Side-chain substitutions in a minibinder against a pyridoxamine 5'-phosphate oxidase family protein

The target is a pyridoxamine 5'-phosphate oxidase family protein: MKGLRDYFENKRGTGVMSTADKDGKVNASIYSRPHFMEDGSVAFIMSDRLTHHNLLSNPHAAYLFMEEGLGYKGKRLYLTKIREEKNKDLIQSLSRRGYRNEKTGARFLVVFQVDKVMPLIGAGDETEG

Starting binder: NKREIIQLIKLLIRMLIRLIKGEDPFPGGGFGEEDAPPNNKDPDLTPEEMRRKRRIIIDTIIQLIRELLA

Modelled complex:
């Protein structure tokens, strides 16, 4: 997934993370572009909220990213949580708003493997599934 | 996981260098954060907050190096 790192480093847009509990009840929330690790995994800093809570019982997630502008360009990432880290200093170092997190609830550095990548709209395997 | 620790140290050093130069420390959008704006810059940090951020990064790098060498 080398192209994904370059893509997300150079494209602006809006991202949505979706998770579900063990019963399949879904949640979706805004998440900015992730960081891609050298091994191809992808990292997010998640708050102690429903999106993260769902991953405790169901490690699967989808990240939908729509590029700014017209044309509905973007990507869909299908993810499985493989680990998380609660090291407060590390998370604060990696966060754009690290100073603000001193007064909020717990935060987690959550790492996912990328199971599948699809375009946002109508390309590749969408008709076949 | 020694490979992950090394990767994080390298990343933090790169971020620190960019902060010292007065640049945005995050290549691209950073680490996907909840409710964060889509842009790659965080203009809300005051000079004092920037100095604090650098200090935290330095301390974290040292912590990770100790962990790697332990």
């Amino acid at each position: 997934m080398k192209g994904l790192r370059d893509y997300f480093e150079n494209k602006r847009g809006t991202g949505v993370m979706s998770t579900a509990d063990k019963d399949g009840k879904v949640n979706a929330s805004i998440y900015s572009r992730p960081h891609f690790m050298e091994d191809g995994s992808v990292a997010f800093i998640m708050s102690d909220r429903l999106t993260h809570h769902n991953l405790l019982s169901n490690p699967h997630a989808a990240y939908l990213f729509m590029e700014e502008g017209l044309g509905y360009k973007g990507k869909r990432l299908y993810l499985t949580k493989i680990r998380e880290e609660k090291n407060k200093d590390l998370i604060q170092s990696l966060s754009r708003r690290g100073y603000r997190n001193e007064k909020t609830g717990a935060r987690f550095l959550v790492v996912f493997q990328v199971d599948k990548v699809m375009p946002l709209i109508g390309a590749g395997d969408e008709t076949e599934g | 996981n020694k490979r992950e620790i090394i990767q994080l140290i390298k990343l933090l050093i790169r971020m620190l260098i960019r902060l010292i130069k007065g640049e945005d420390p995050f290549p691209g959008g950073g680490f996907g954060e909840e409710d964060a704006p889509p842009n790659n810059k965080d203009p809300d940090l005051t000079p004092e907050e920037m100095r604090r951020k650098r200090r935290i990064i330095i301390d974290t790098i040292i912590q990770l190096i100790r962990e790697l060498l332990a």

Every structure here, and every gain, loss or lack of change, is a computed estimate rather than a measurement.

1. The first candidate changes binder Phe31 to Asn. This loop phenylalanine rests against target His35, Ala43, Ile45, Leu94 and Leu109. The substitution is predicted to strengthen binding and becomes the baseline for the next candidate. Asn31 hydrogen-bonds to target Ser32 and, through its backbone, His35, and touches Arg96. These polar contacts may outweigh the lost packing.

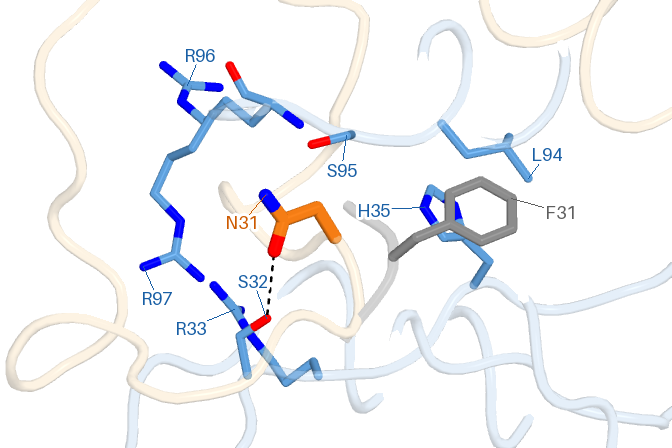
Phe31 to Asn, with the old side chain gray, the new one orange, and target residues including Ser32, His35 and Arg96 blue. Each close-up shows one of several predicted models, with close polar atoms joined by dashes; a bond that most other predictions lack is treated as absent in the text.

2. Binder Lys41 to Glu reverses a loop charge that has no lasting target contact. Predicted binding is about the same, and the baseline stays. Glu41 forms a salt bridge with target Arg12, perhaps too exposed to water to add much.

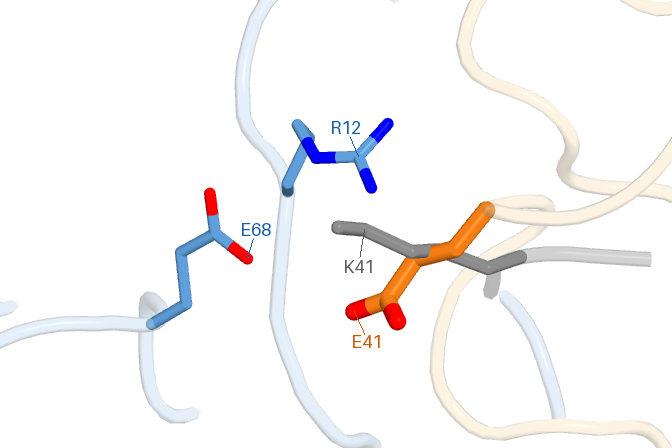
Lys41 to Glu, with target Arg12 and Glu68.

3. Binder Asp59 to Arg reverses a charge on helix 2, also without a steady partner. This is a better predicted binder and the new baseline. Arg59 pairs with target Asp89, which binder Ile56 and Thr60 now pack against. A positive charge probably suits this acidic spot better than a negative one.

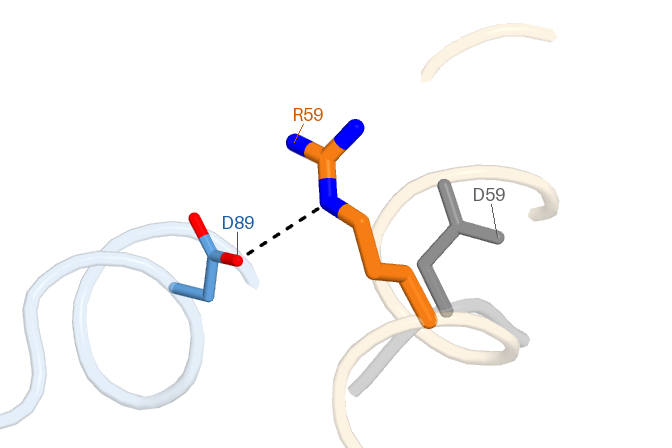
Asp59 to Arg, with target Asp89.

4. This candidate combines binder Gln7 to Met, Leu11 to Ile and Asp35 to Ile. On helix 1, Gln7 hydrogen-bonds to the backbone of target Glu38 and Asp39, and Leu11 touches target His35, Met37 and Leu94. In the loop, Asp35 pairs with target Arg49. The result is a poorer predicted binder and is dropped. Those hydrogen bonds and the salt bridge disappear, and Ile11 reaches only target Met37. Any of these losses could be responsible.

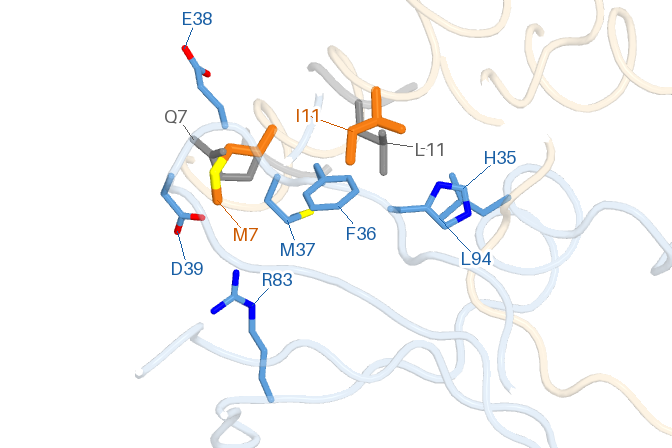
Gln7 to Met and Leu11 to Ile, with target His35, Met37, Glu38 and Asp39.

5. Binder Glu49 to Lys, Ile57 to Ser and Gln63 to Tyr all alter helix 2. Glu49 has no steady partner, Ile57 lies against target Ser93, and Gln63 hydrogen-bonds to target Asn87 and Asp89. The candidate is expected to be a far weaker binder and is set aside. It cannot be placed reliably on the target, so contacts cannot explain the loss.

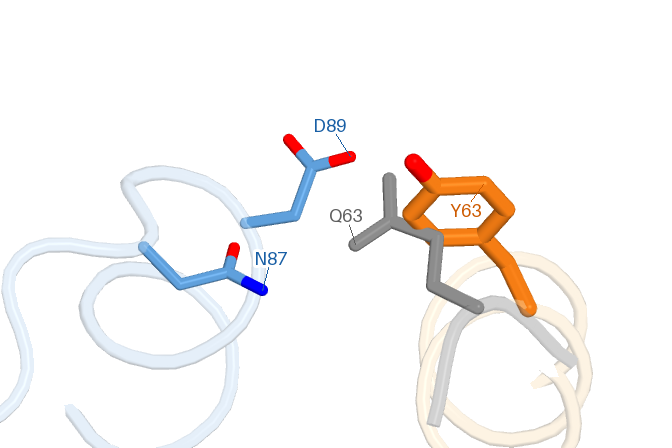
Gln63 to Tyr, overlaid on the earlier pose, with target Asn87 and Asp89.

6. Binder Phe26 to Gln replaces a loop ring lying against target His35, Leu94, Ser95 and Arg96. It is predicted to weaken binding, so Phe26 stays. Gln26 hydrogen-bonds with target Leu94 and Arg96, which apparently does not repay the ring's lost packing.

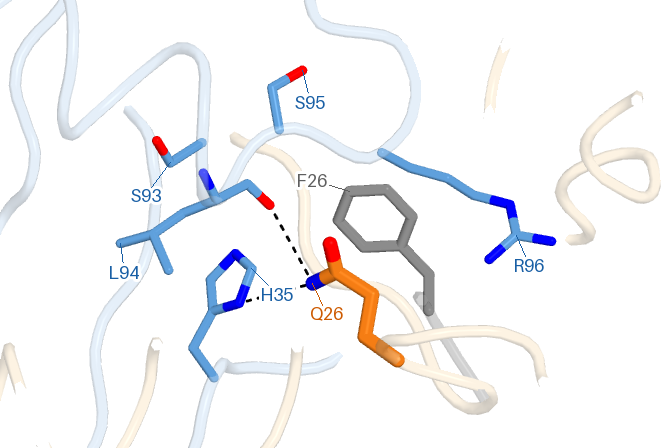
Phe26 to Gln, with target His35, Leu94, Ser95 and Arg96.

7. Binder Asp42 to Leu removes a loop charge touching target Arg96. Predicted binding hardly moves, and the baseline holds. Leucine touches the same arginine, suggesting that this contact does not need an acid.

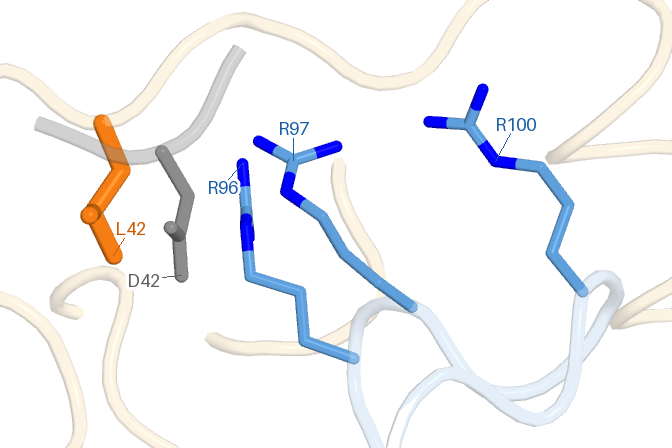
Asp42 to Leu, with target Arg96, Arg97 and Arg100.

8. Binder Glu33 to Asn shortens a loop residue that hydrogen-bonds to target Ser32, Ser95 and Arg96 and pairs with Arg97. The candidate is a comparable predicted binder and is not adopted. Asn33 retains only contacts with target Ser32 and Ile45, while binder Asp44 gains a backbone hydrogen bond to target Arg97, possibly compensating.

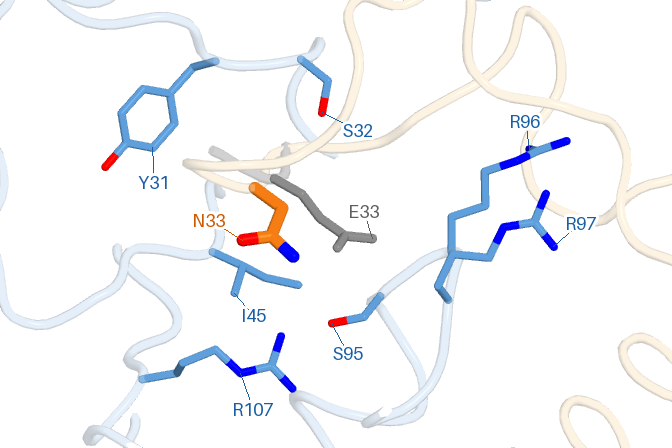
Glu33 to Asn, with target Ser32, Ile45, Ser95 and Arg97.

9. Binder Gly32 to Leu adds a side chain where the loop backbone hydrogen-bonds to target Ser32, Arg33 and Ile45. Expected binding is similar, so glycine remains. Leu32 instead packs along the target from Ser32 through His35, seemingly an even trade for the hydrogen bonds.

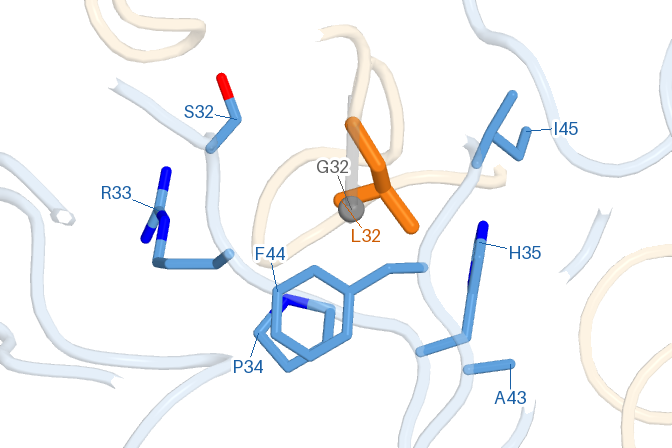
Gly32 to Leu, with target Ser32 through His35 and Ile45.

10. Binder Met15 to Tyr changes a helix 1 residue resting on target Leu94. The predicted effect on binding is neutral, and Met15 is retained. Tyrosine keeps that contact and adds packing and a hydrogen bond with target His35. The contacts do not explain why this brings no gain.

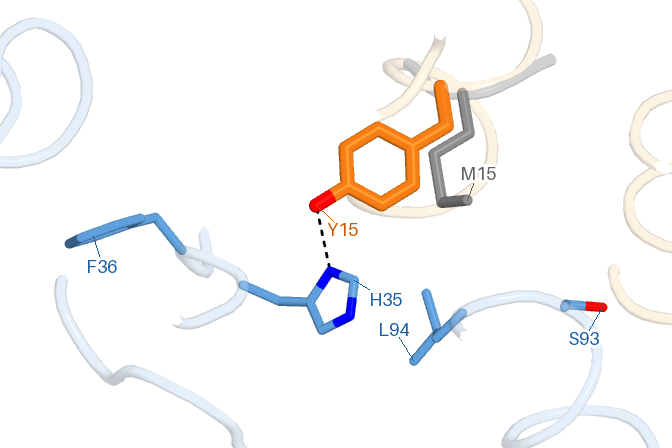
Met15 to Tyr, with target His35 and Leu94.

11. Binder Leu11 to Phe enlarges the helix 1 side chain among target His35, Met37 and Leu94. It is a much poorer predicted binder and is discarded. The ring keeps those partners and adds target Phe36, but binder Leu12 loses touch with target Leu94. The site probably demands a particular shape, beyond mere hydrophobicity.

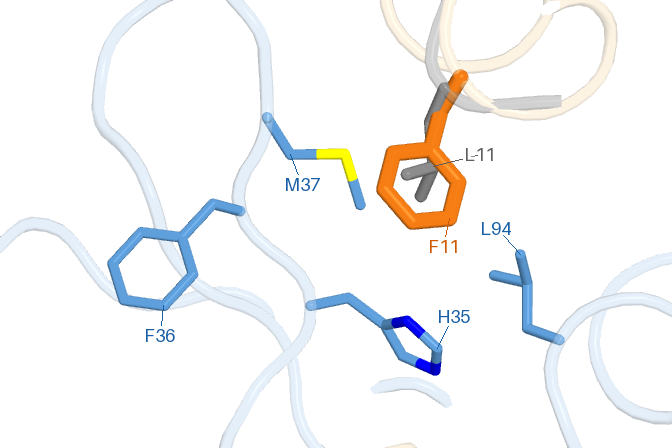
Leu11 to Phe, with target His35, Phe36, Met37 and Leu94.

12. Binder Gly29 to Gln alters a loop position that only grazes target Arg33 and Arg96. Predicted binding is essentially unchanged, and the baseline stands. Glutamine just brushes Arg33, so it likely has little to contribute.

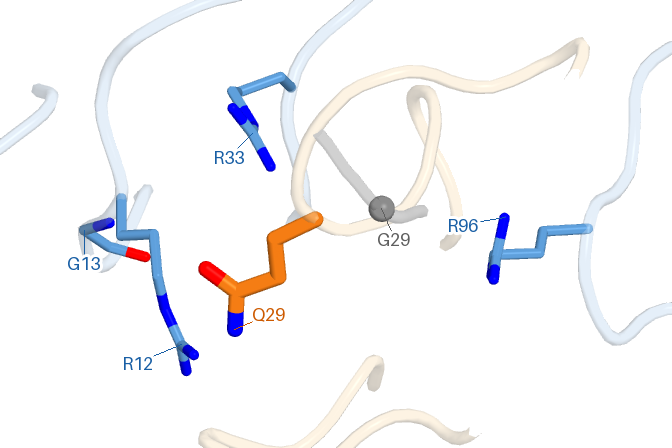
Gly29 to Gln, with target Arg33 and Arg96.

13. Binder Asn31 to Tyr, Asn39 to Asp and Asn40 to Arg come together in the loop. Asn31 contacts target His35, Asn39 contacts target Arg12, Gly13 and Glu68, and Asn40 hydrogen-bonds to target Arg33. The candidate is expected to be a stronger binder, and all three substitutions enter the baseline. Binder Tyr31 lies along target Arg33, Pro34 and His35, while Asp39 and Arg40 scarcely reach the target. The ring's packing may help, but its share cannot be separated from theirs.

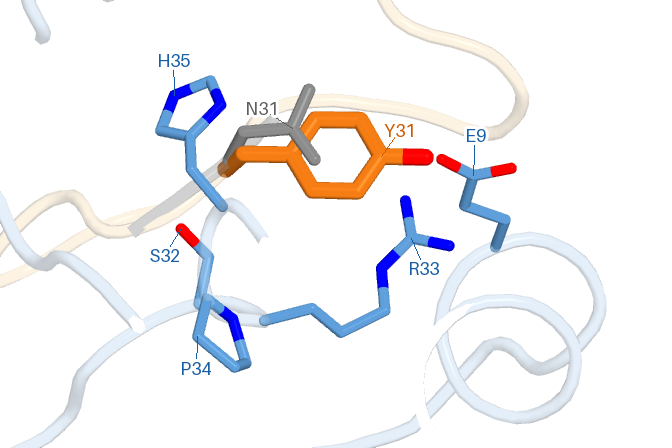
Asn31 to Tyr, with target Arg33, Pro34 and His35.

14. Binder Glu33 to Asp, Lys53 to Gln and Ile56 to Arg span the loop and helix 2. Glu33 hydrogen-bonds to target Ser32, Ser95 and Arg96, Lys53 bonds to the backbone of target Gln92 and Ser95, and Ile56 packs against target Asp89 and Gln92. Together they are predicted to weaken binding greatly, and none is kept. The binder shifts, with Asp33 turning to target Ser47, Gln53 bonding to target Ser93, and Arg56 resting on target Gln92 and Ser93. The loss may reflect this overall rearrangement.

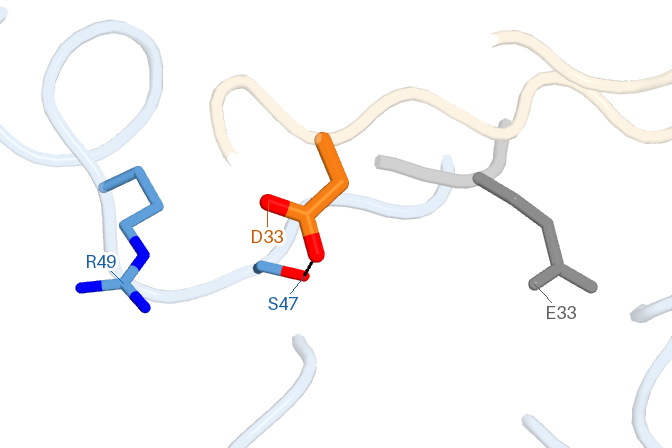
Glu33 to Asp, with the old binder overlaid on the new pose beside target Ser47 and Arg49.

15. Binder Gly28 to Glu changes a loop residue whose backbone hydrogen-bonds to target Arg12 and Arg33. This is a far poorer predicted binder, so glycine stays. Glu28 loses the Arg12 bond and lies against target Glu9 and Asn10, and other loop contacts fall away. Added bulk and a nearby like charge plausibly disturb the loop.

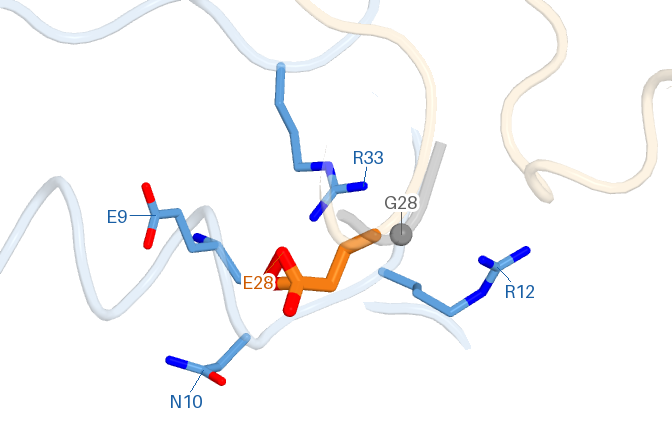
Gly28 to Glu, with target Glu9, Asn10, Arg12 and Arg33.

16. Binder Gly32 to Tyr revisits the glycine bonded to target Ser32, Arg33 and Ile45. Predicted binding stays about level, and the baseline is kept. Tyr32 packs against target Arg33, Pro34 and His35 while binder Tyr31 loses those same contacts, so one ring seems to stand in for the other.

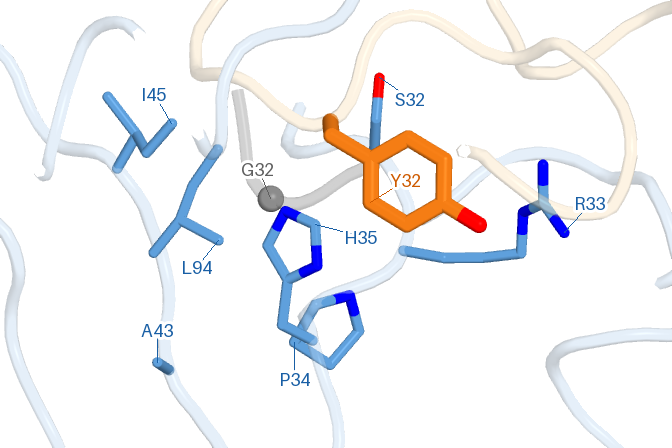
Gly32 to Tyr, with target Arg33, Pro34 and His35.

17. Binder Phe26 to Trp enlarges the ring touching target His35, Leu94, Ser95 and Arg96. The candidate is expected to be a weaker binder and is not retained. Tryptophan hydrogen-bonds to the target Leu94 backbone but, like glutamine, loses His35. Phenylalanine probably fits this patch more closely than either.

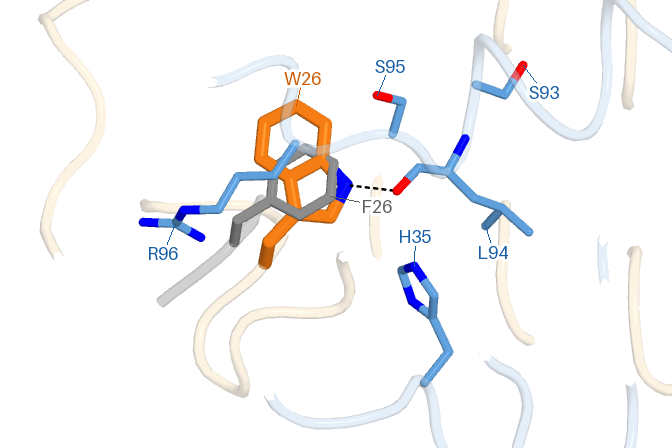
Phe26 to Trp, with target His35, Leu94, Ser95 and Arg96.

The best design overall is candidate 13, a far better predicted binder than the start. Relative to that sequence, it carries Phe31 to Tyr, Asn39 to Asp, Asn40 to Arg and Asp59 to Arg.

Final binder: NKREIIQLIKLLIRMLIRLIKGEDPFPGGGYGEEDAPPDRKDPDLTPEEMRRKRRIIIRTIIQLIRELLA

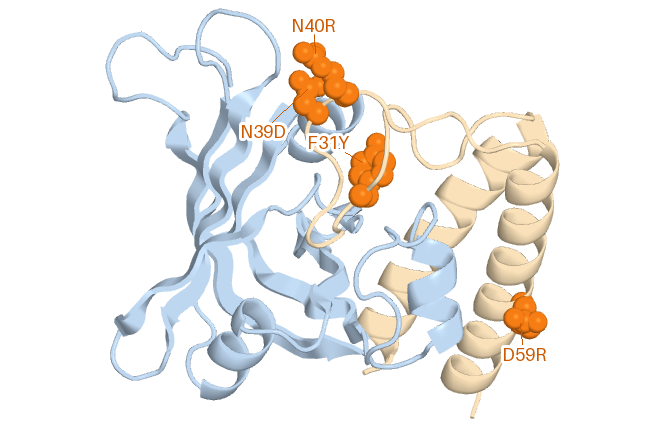
The final complex, with the target pale blue, the binder pale orange, and side chains that differ from the start as orange spheres.

The predictions favor a close hydrophobic fit around target His35 and Leu94, supplied by leucine at binder position 11 and phenylalanine at 26. They also favor arginine at binder position 59, facing target Asp89, and a loop with glycine at 28 and the combination of Tyr31, Asp39 and Arg40. Binder Gln7, Asp35 and Lys53 supply polar contacts that appear worth keeping, although each is changed only alongside other residues.

The single substitutions tried at binder positions 15, 29, 32, 33, 41 and 42 make little predicted difference, even when they add contacts. The predictions argue against larger rings at 11 or 26, glutamine at 26, glutamate at 28, and the grouped substitutions of candidates 4, 5 and 14.